# Editing a minibinder against a DUF2383 domain-containing protein

Target, a DUF2383 domain-containing protein from Pseudomonadota: MAADNVKDVISTLNNLIETSKDGEAGFKDCAEDIQRQDLKSLFTSRAQECAKAAAELQAIVVQLGGDPEDSTSMSGDMHRRWVDIKAAVTGKSDEAVLSECERGEDVAKKNYKQALEKDLPPEIRAVVQRQYDGVLRNHDQVKALRDSERAKS

Starting minibinder, 68 residues: SNDAVLDAVAREIIEDARRLLETVGVENIRPVHQQAIIDLLRDMYADPGVSEENKRMIRSILREFFGL

Backbone model:
């Protein structure tokens, strides 16, 4: 793997680490805010999945000789801060919590798809693909839950 | 780029904040939450990744709704 290719792979993985840290923070906020107890347990589990995904990618970055990302994105932090303020002003419904969670999953979906469009070594691509498949499942589940809550009006 | 993503998120927040302030009315928002909105908008304004257009919109909100 040429030196420029290694740097590009590290950069791609660091973006996904940041995405996974955003996902962890996002699901943790959803778990805290949601009223339904079954969904609290689900989103706590999803936050743990995101933390494990970040740790798995961090280990690969270290193996490649890079400096692994360890924080959420500035844009994700900014958005979560706004969501918290809006929730405090207007109140929190389970539909609103699920809508913000689904928005975060849309971002993760886009970022993983873009990473898979890059030239990744096969073993790294397999890890990223598996994580992406999980993001797709989580997104579809959250969307379905939001639509179910919306229908209760 | 990362700056483009940040600016797009900032634009979304700015537009949503304006809608919230127009719909709810500043007088119906507790002072602690008003201050949280102001602090976020000021932090966004100070961020070099936020475009001049979005900074102008932030200034407009601060002046129009908060007299700042």

The site is a helical surface where target Met74, Met78, Trp82, Ile85 and Val89 form a hydrophobic strip, bordered by Ser75 and the basic Arg81, Lys86 and Arg103. The binder meets it with helices 1 and 2. All structures and binding outcomes here come from computation, not measurement.

Each mutant is compared with the parent sequence, the best design so far, and its edits are carried forward only if it scores higher.

## L20F

Binder Leu20, in helix 1, rests against target Trp82 and Val89. With phenylalanine here, the mutant scores level with the parent sequence. The ring also reaches target Lys86 and Thr90, but the wider contact appears to add little.

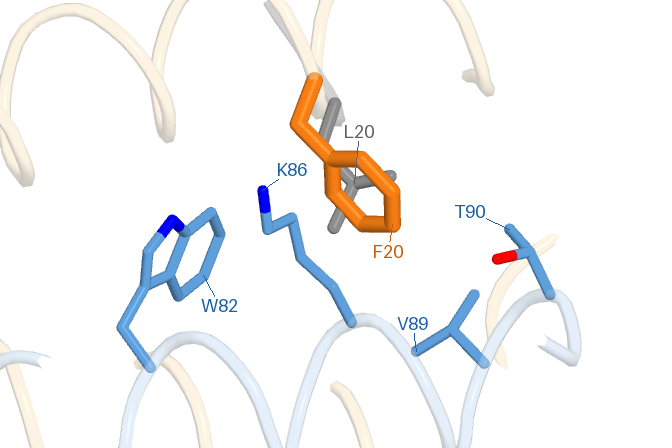
L20F, with the old side chain in gray, the new one in orange, and target Trp82, Lys86, Val89 and Thr90 in blue. Dashes in these pictures mark polar contacts in a single prediction; the discussion ignores those that don't recur across predictions.

## A10S/D43E

Binder Ala10 in helix 1 grazes target Met78, and Asp43 in helix 2 forms a salt bridge with target Arg81. The edits bring no predicted change. Serine remains marginal and glutamate keeps the bridge, so the interface chemistry is much the same.

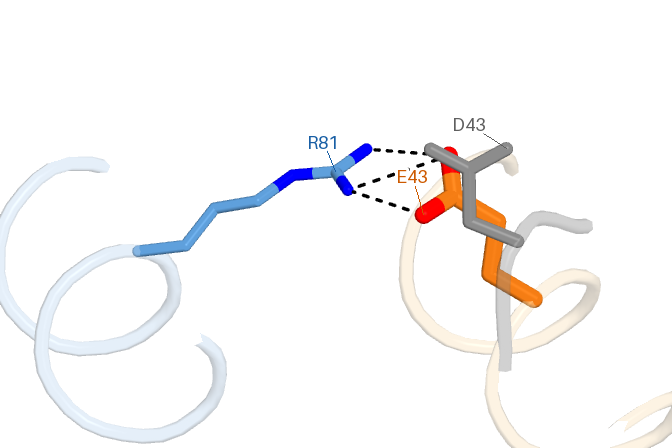
D43E beside target Arg81.

## D39H

Binder Asp39, in helix 2, only brushes target Arg81. Substituting histidine leaves the prediction about where it was. Histidine is equally peripheral, suggesting that the negative charge here matters little.

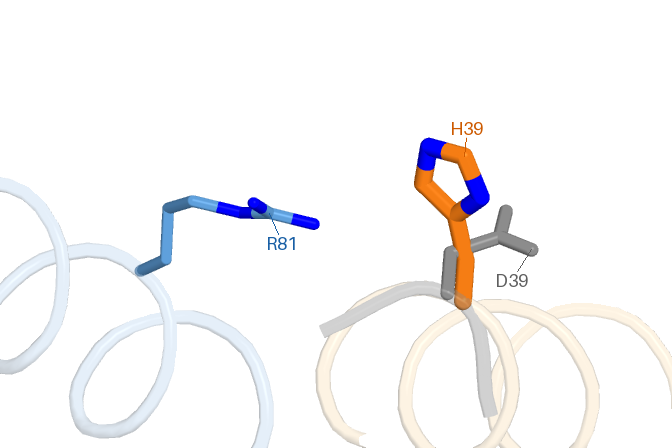
D39H with target Arg81.

## H33L

Binder His33, in helix 2, lies against target Ala88 and Val89. The leucine mutant roughly ties with the parent sequence. Both contacts persist, and binder Val24 also meets target Val89; either side chain seems able to cover this end of the strip.

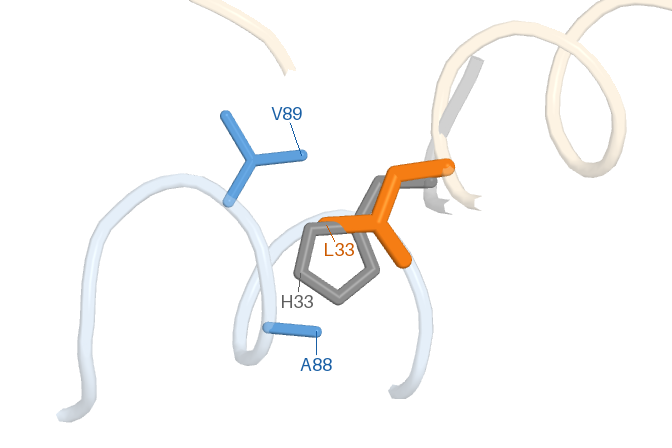
H33L with target Ala88 and Val89.

## D39E/M44L

In binder helix 2, Asp39 skims target Arg81 and Met44 contacts target Met78. The modelled interface neither improves nor deteriorates. Glutamate stays at the fringe and leucine preserves the hydrophobic contact, as might be expected of conservative edits.

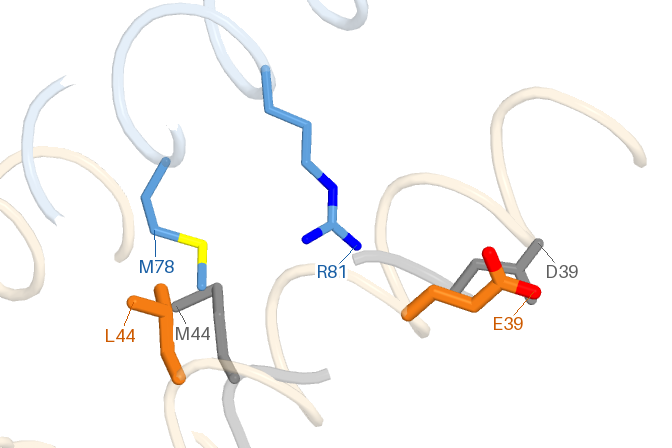
D39E/M44L with target Met78 and Arg81.

## L6D

Binder Leu6, early in helix 1, touches target Met74, Ser75 and Met78. The aspartate mutant scores above the parent sequence and replaces it. Asp6 makes a backbone hydrogen bond with target Ser75, binder Val5 takes over both methionines, and binder Glu12 adds packing against target Arg103. The benefit may come from gaining a polar contact while the hydrophobic patch stays covered.

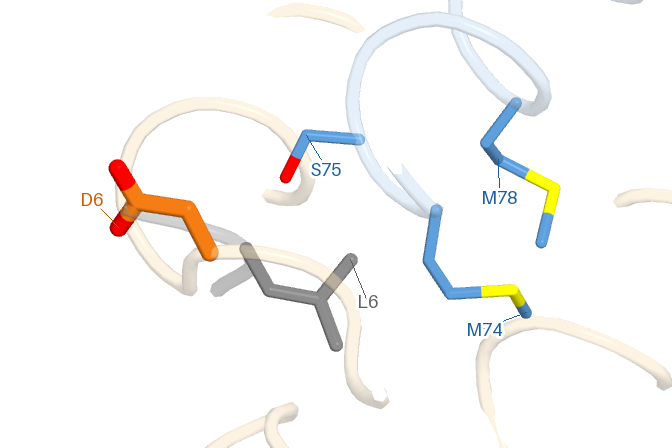
L6D with target Met74, Ser75 and Met78.

## D3N

Binder Asp3, at the start of helix 1, hardly reaches target Met74. Exchanging its acid for an amide gives neither a predicted gain nor a loss. Asparagine is just as loosely engaged, which probably explains the tolerance.

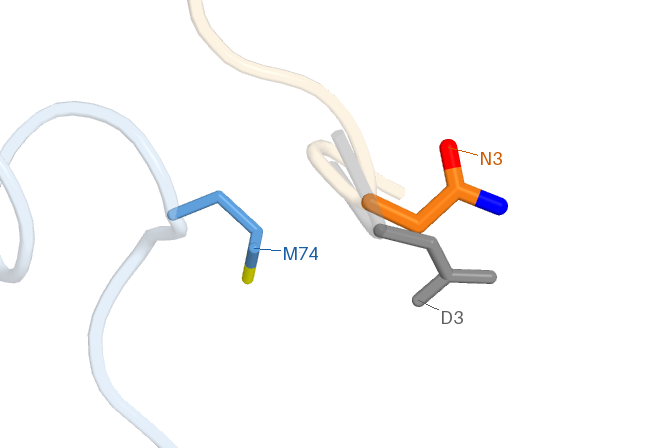
D3N near target Met74.

## I13L/I37F

Binder Ile13 in helix 1 sits against target Met78, His79 and Trp82, while Ile37 in helix 2 meets target Ile85. The modelled interface deteriorates. Leu13 keeps the same partners and Phe37 adds target Trp82, but binder Glu12 and His33 lose their packing against target Arg103 and Val89, respectively. Reshaping the center may loosen the edges, though neither edit can be singled out.

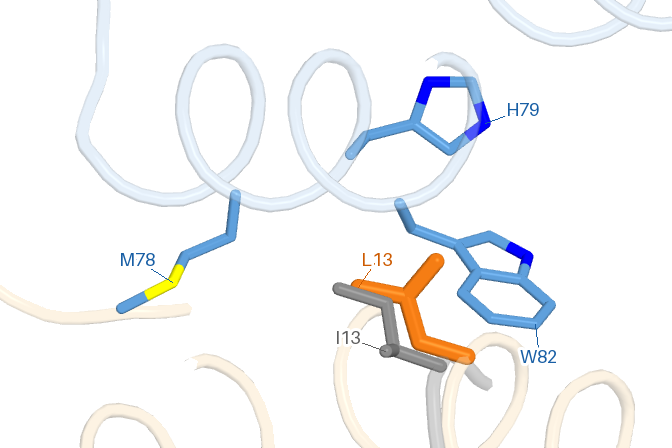
I13L with target Met78, His79 and Trp82.

## V5A/E12D

In binder helix 1, Val5 covers target Met74 and Met78, and Glu12 lies along target Arg103 in a salt bridge. Shortening both produces a predicted loss. Ala5 has no stable contact and Asp12 scarcely reaches the arginine. Either lost interaction could be responsible.

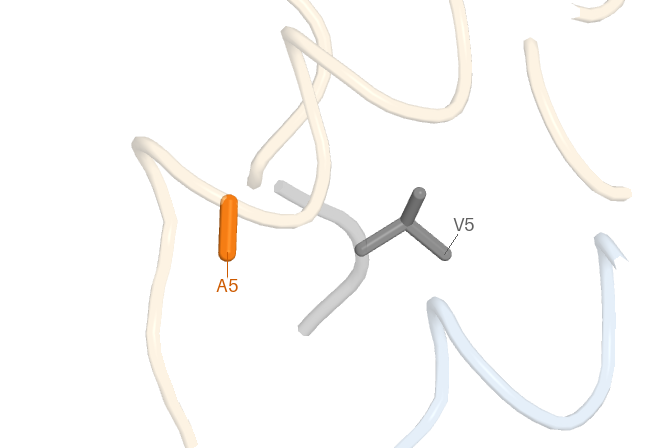
V5A, with the old binder overlaid on the new pose and no target residue near enough to draw.

## A4E/D16E

In helix 1, binder Ala4 grazes target Met74 and Ser75; binder Asp16 contacts and hydrogen-bonds to target Trp82 and pairs with target Lys86. This mutant scores about the same as the parent sequence. Glu4 remains peripheral, while Glu16 retains those interactions but approaches the like-charged target Glu100, apparently at little net cost.

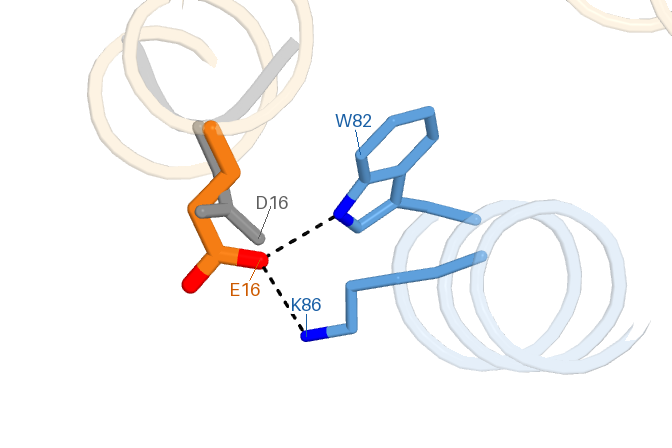
D16E with target Trp82 and Lys86.

## L20D/M44W

Binder Leu20 now touches target Trp82, Lys86 and Val89, and binder Met44 touches target Met78. The mutant scores below the parent sequence. Asp20 hydrogen-bonds to Trp82 and bridges to Lys86 but leaves Val89, while Trp44 spans Met78 and Trp82. The binder shifts, and its Val5 loses both target methionines. Charge on the hydrophobic strip, added bulk or both may cause a displacement that outweighs the new bonds.

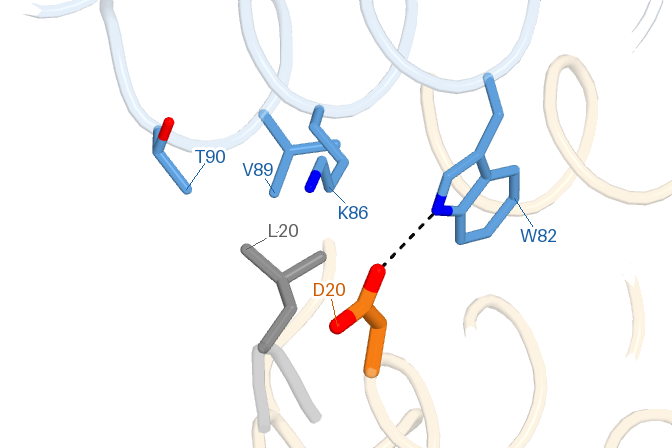
L20D with target Trp82, Lys86, Val89 and Thr90.

## A4L/D43A

Binder Ala4 lies at the margin of target Met74 and Ser75, and binder Asp43 pairs with target Arg81. The prediction is essentially unchanged. Leu4 stays marginal, while Ala43 gives up the salt bridge and meets target Met78 in place of binder Met44. The bridge may be dispensable, or offset by new contacts such as a hydrogen bond from binder Asp3 to the target Met74 backbone.

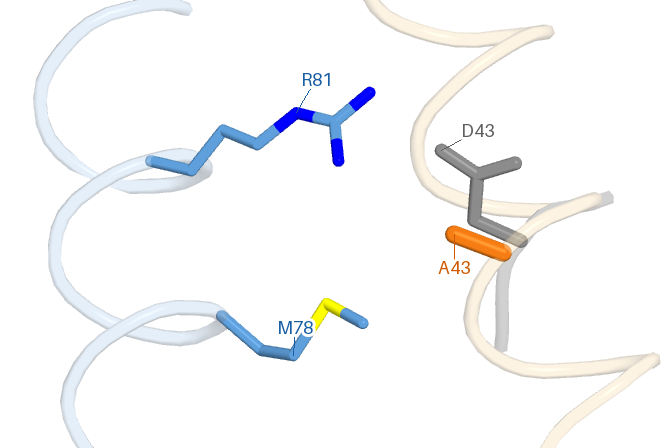
D43A with target Met78 and Arg81.

## V5A/D39E

Binder Val5 rests on target Met74 and Met78, whereas binder Asp39 makes only glancing contact with target Arg81. The result is a predicted loss. Ala5 again leaves the methionines, and Glu39 stays peripheral. Because D39E is tolerated in an earlier pair, uncovering the methionines is the likelier cause.

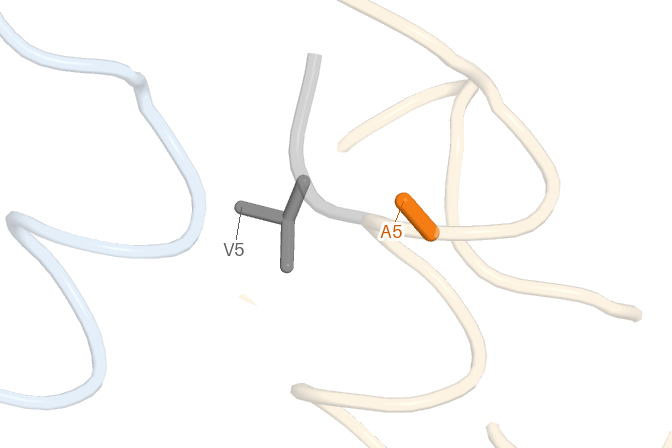
V5A, with the old binder superimposed on the new pose and no target residue within drawing range.

## A8E/A10L

Neither Ala8 nor Ala10, in binder helix 1, has a steady target contact in the parent sequence. With these edits the modelled interface improves, and both are carried forward. Glu8 forms a salt bridge with target Lys110. Leu10 settles against target Met74, Ser75 and Met78 as binder Val5 leaves the methionines, and binder Asp6 now bonds to Ser75 through its side chain. The new charge pair, the larger hydrophobic cover or both may account for the gain.

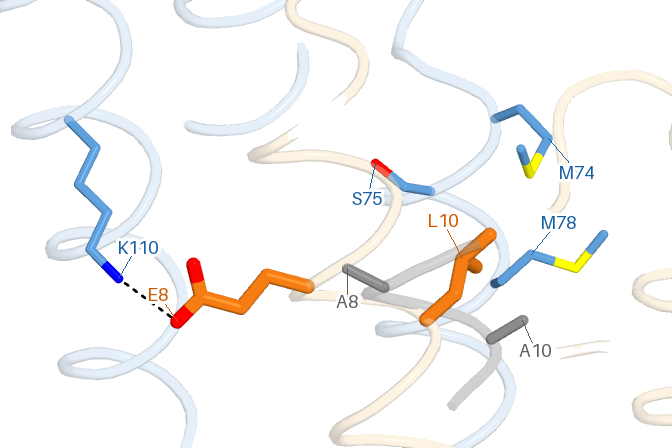
A8E/A10L with target Met74, Ser75, Met78 and Lys110.

## V9I/L20F

In binder helix 1, Val9 contacts target Ser75 and Val107, and Leu20 contacts target Trp82 and Val89. Enlarging both gives a mutant that scores below the parent sequence. Ile9 keeps its partners and Phe20 adds target Lys86 and Thr90, but binder Asp16 loses its packing against Trp82. L20F alone is neutral in the starting design, so crowding at position 9 is plausible, although phenylalanine may also fit this parent less well.

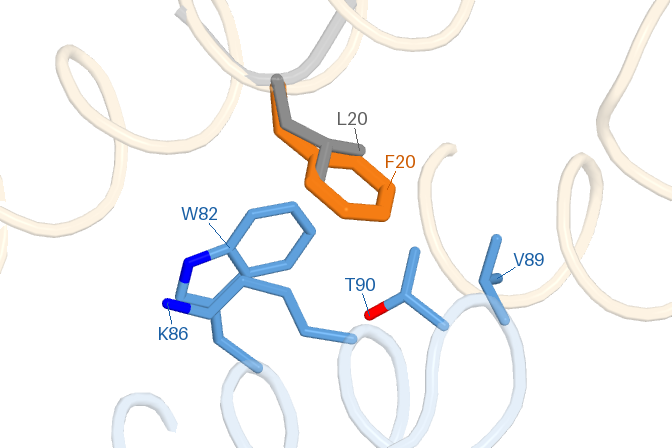
L20F with target Trp82, Lys86, Val89 and Thr90.

## D16Q/I29G

Binder Asp16 hydrogen-bonds to target Trp82, pairs with target Lys86 and now lies near target Glu100. Ile29, in a binder loop, touches target Val89. The edits yield a predicted gain and are kept. Gln16 lies against Trp82 and hydrogen-bonds to both it and Lys86, while Gly29 has no stable contact. A neutral amide may avoid repulsion from Glu100, though that proximity has no evident cost in A4E/D16E. Glycine may instead relax the loop; the two effects are not separated.

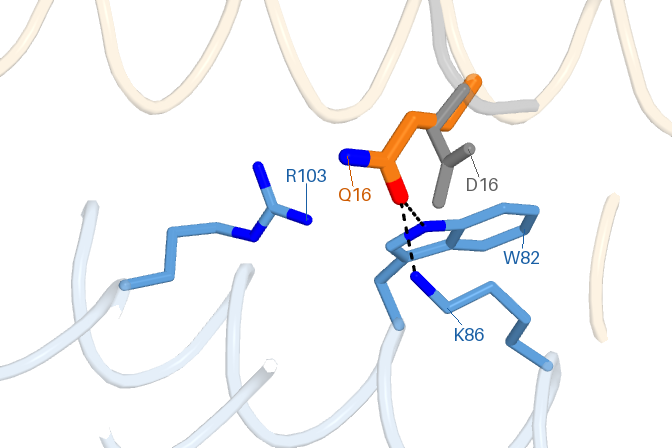
D16Q with target Trp82, Lys86 and Arg103.

## L6D/A8E/A10L/D16Q/I29G

The best design carries these five edits, scores far above the start and has a confidently predicted interface.

Final sequence: SNDAVDDEVLREIIEQARRLLETVGVENGRPVHQQAIIDLLRDMYADPGVSEENKRMIRSILREFFGL

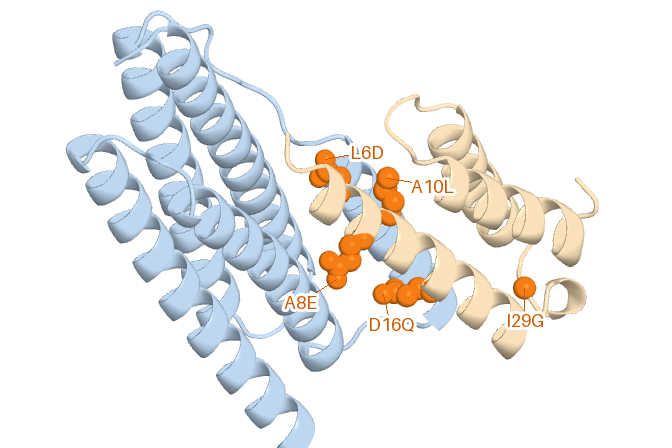
The final complex, with the target in pale blue, the binder in pale orange and side chains that differ from the start as orange spheres.

## What the target wants from a binder

The predictions favor hydrophobic cover along the target's strip. Binder Leu10 covers target Met74 and Met78; binder Ile13, Ala17, Leu20 and Leu40 surround target Trp82; and binder Ala36 and Ile37 meet target Ile85. Cover for the methionines can apparently come from binder position 5, 6 or 10.

Around this core, they favor matched polar partners: binder Asp6 for target Ser75, binder Glu8 and Glu12 for target Lys110 and Arg103, and a hydrogen-bonding side chain such as binder Gln16 for target Trp82 and Lys86. Binder positions 3, 4, 33, 39 and 43 accept substitutions with little predicted effect.

The predictions disfavor shortening side chains until the methionines or Arg103 are out of reach. They also disfavor the mutants that add bulk at already packed binder positions 9, 37 or 44, including one that puts an acid at position 20. These cautions all rest on paired edits, so they apply most firmly to the combinations tested.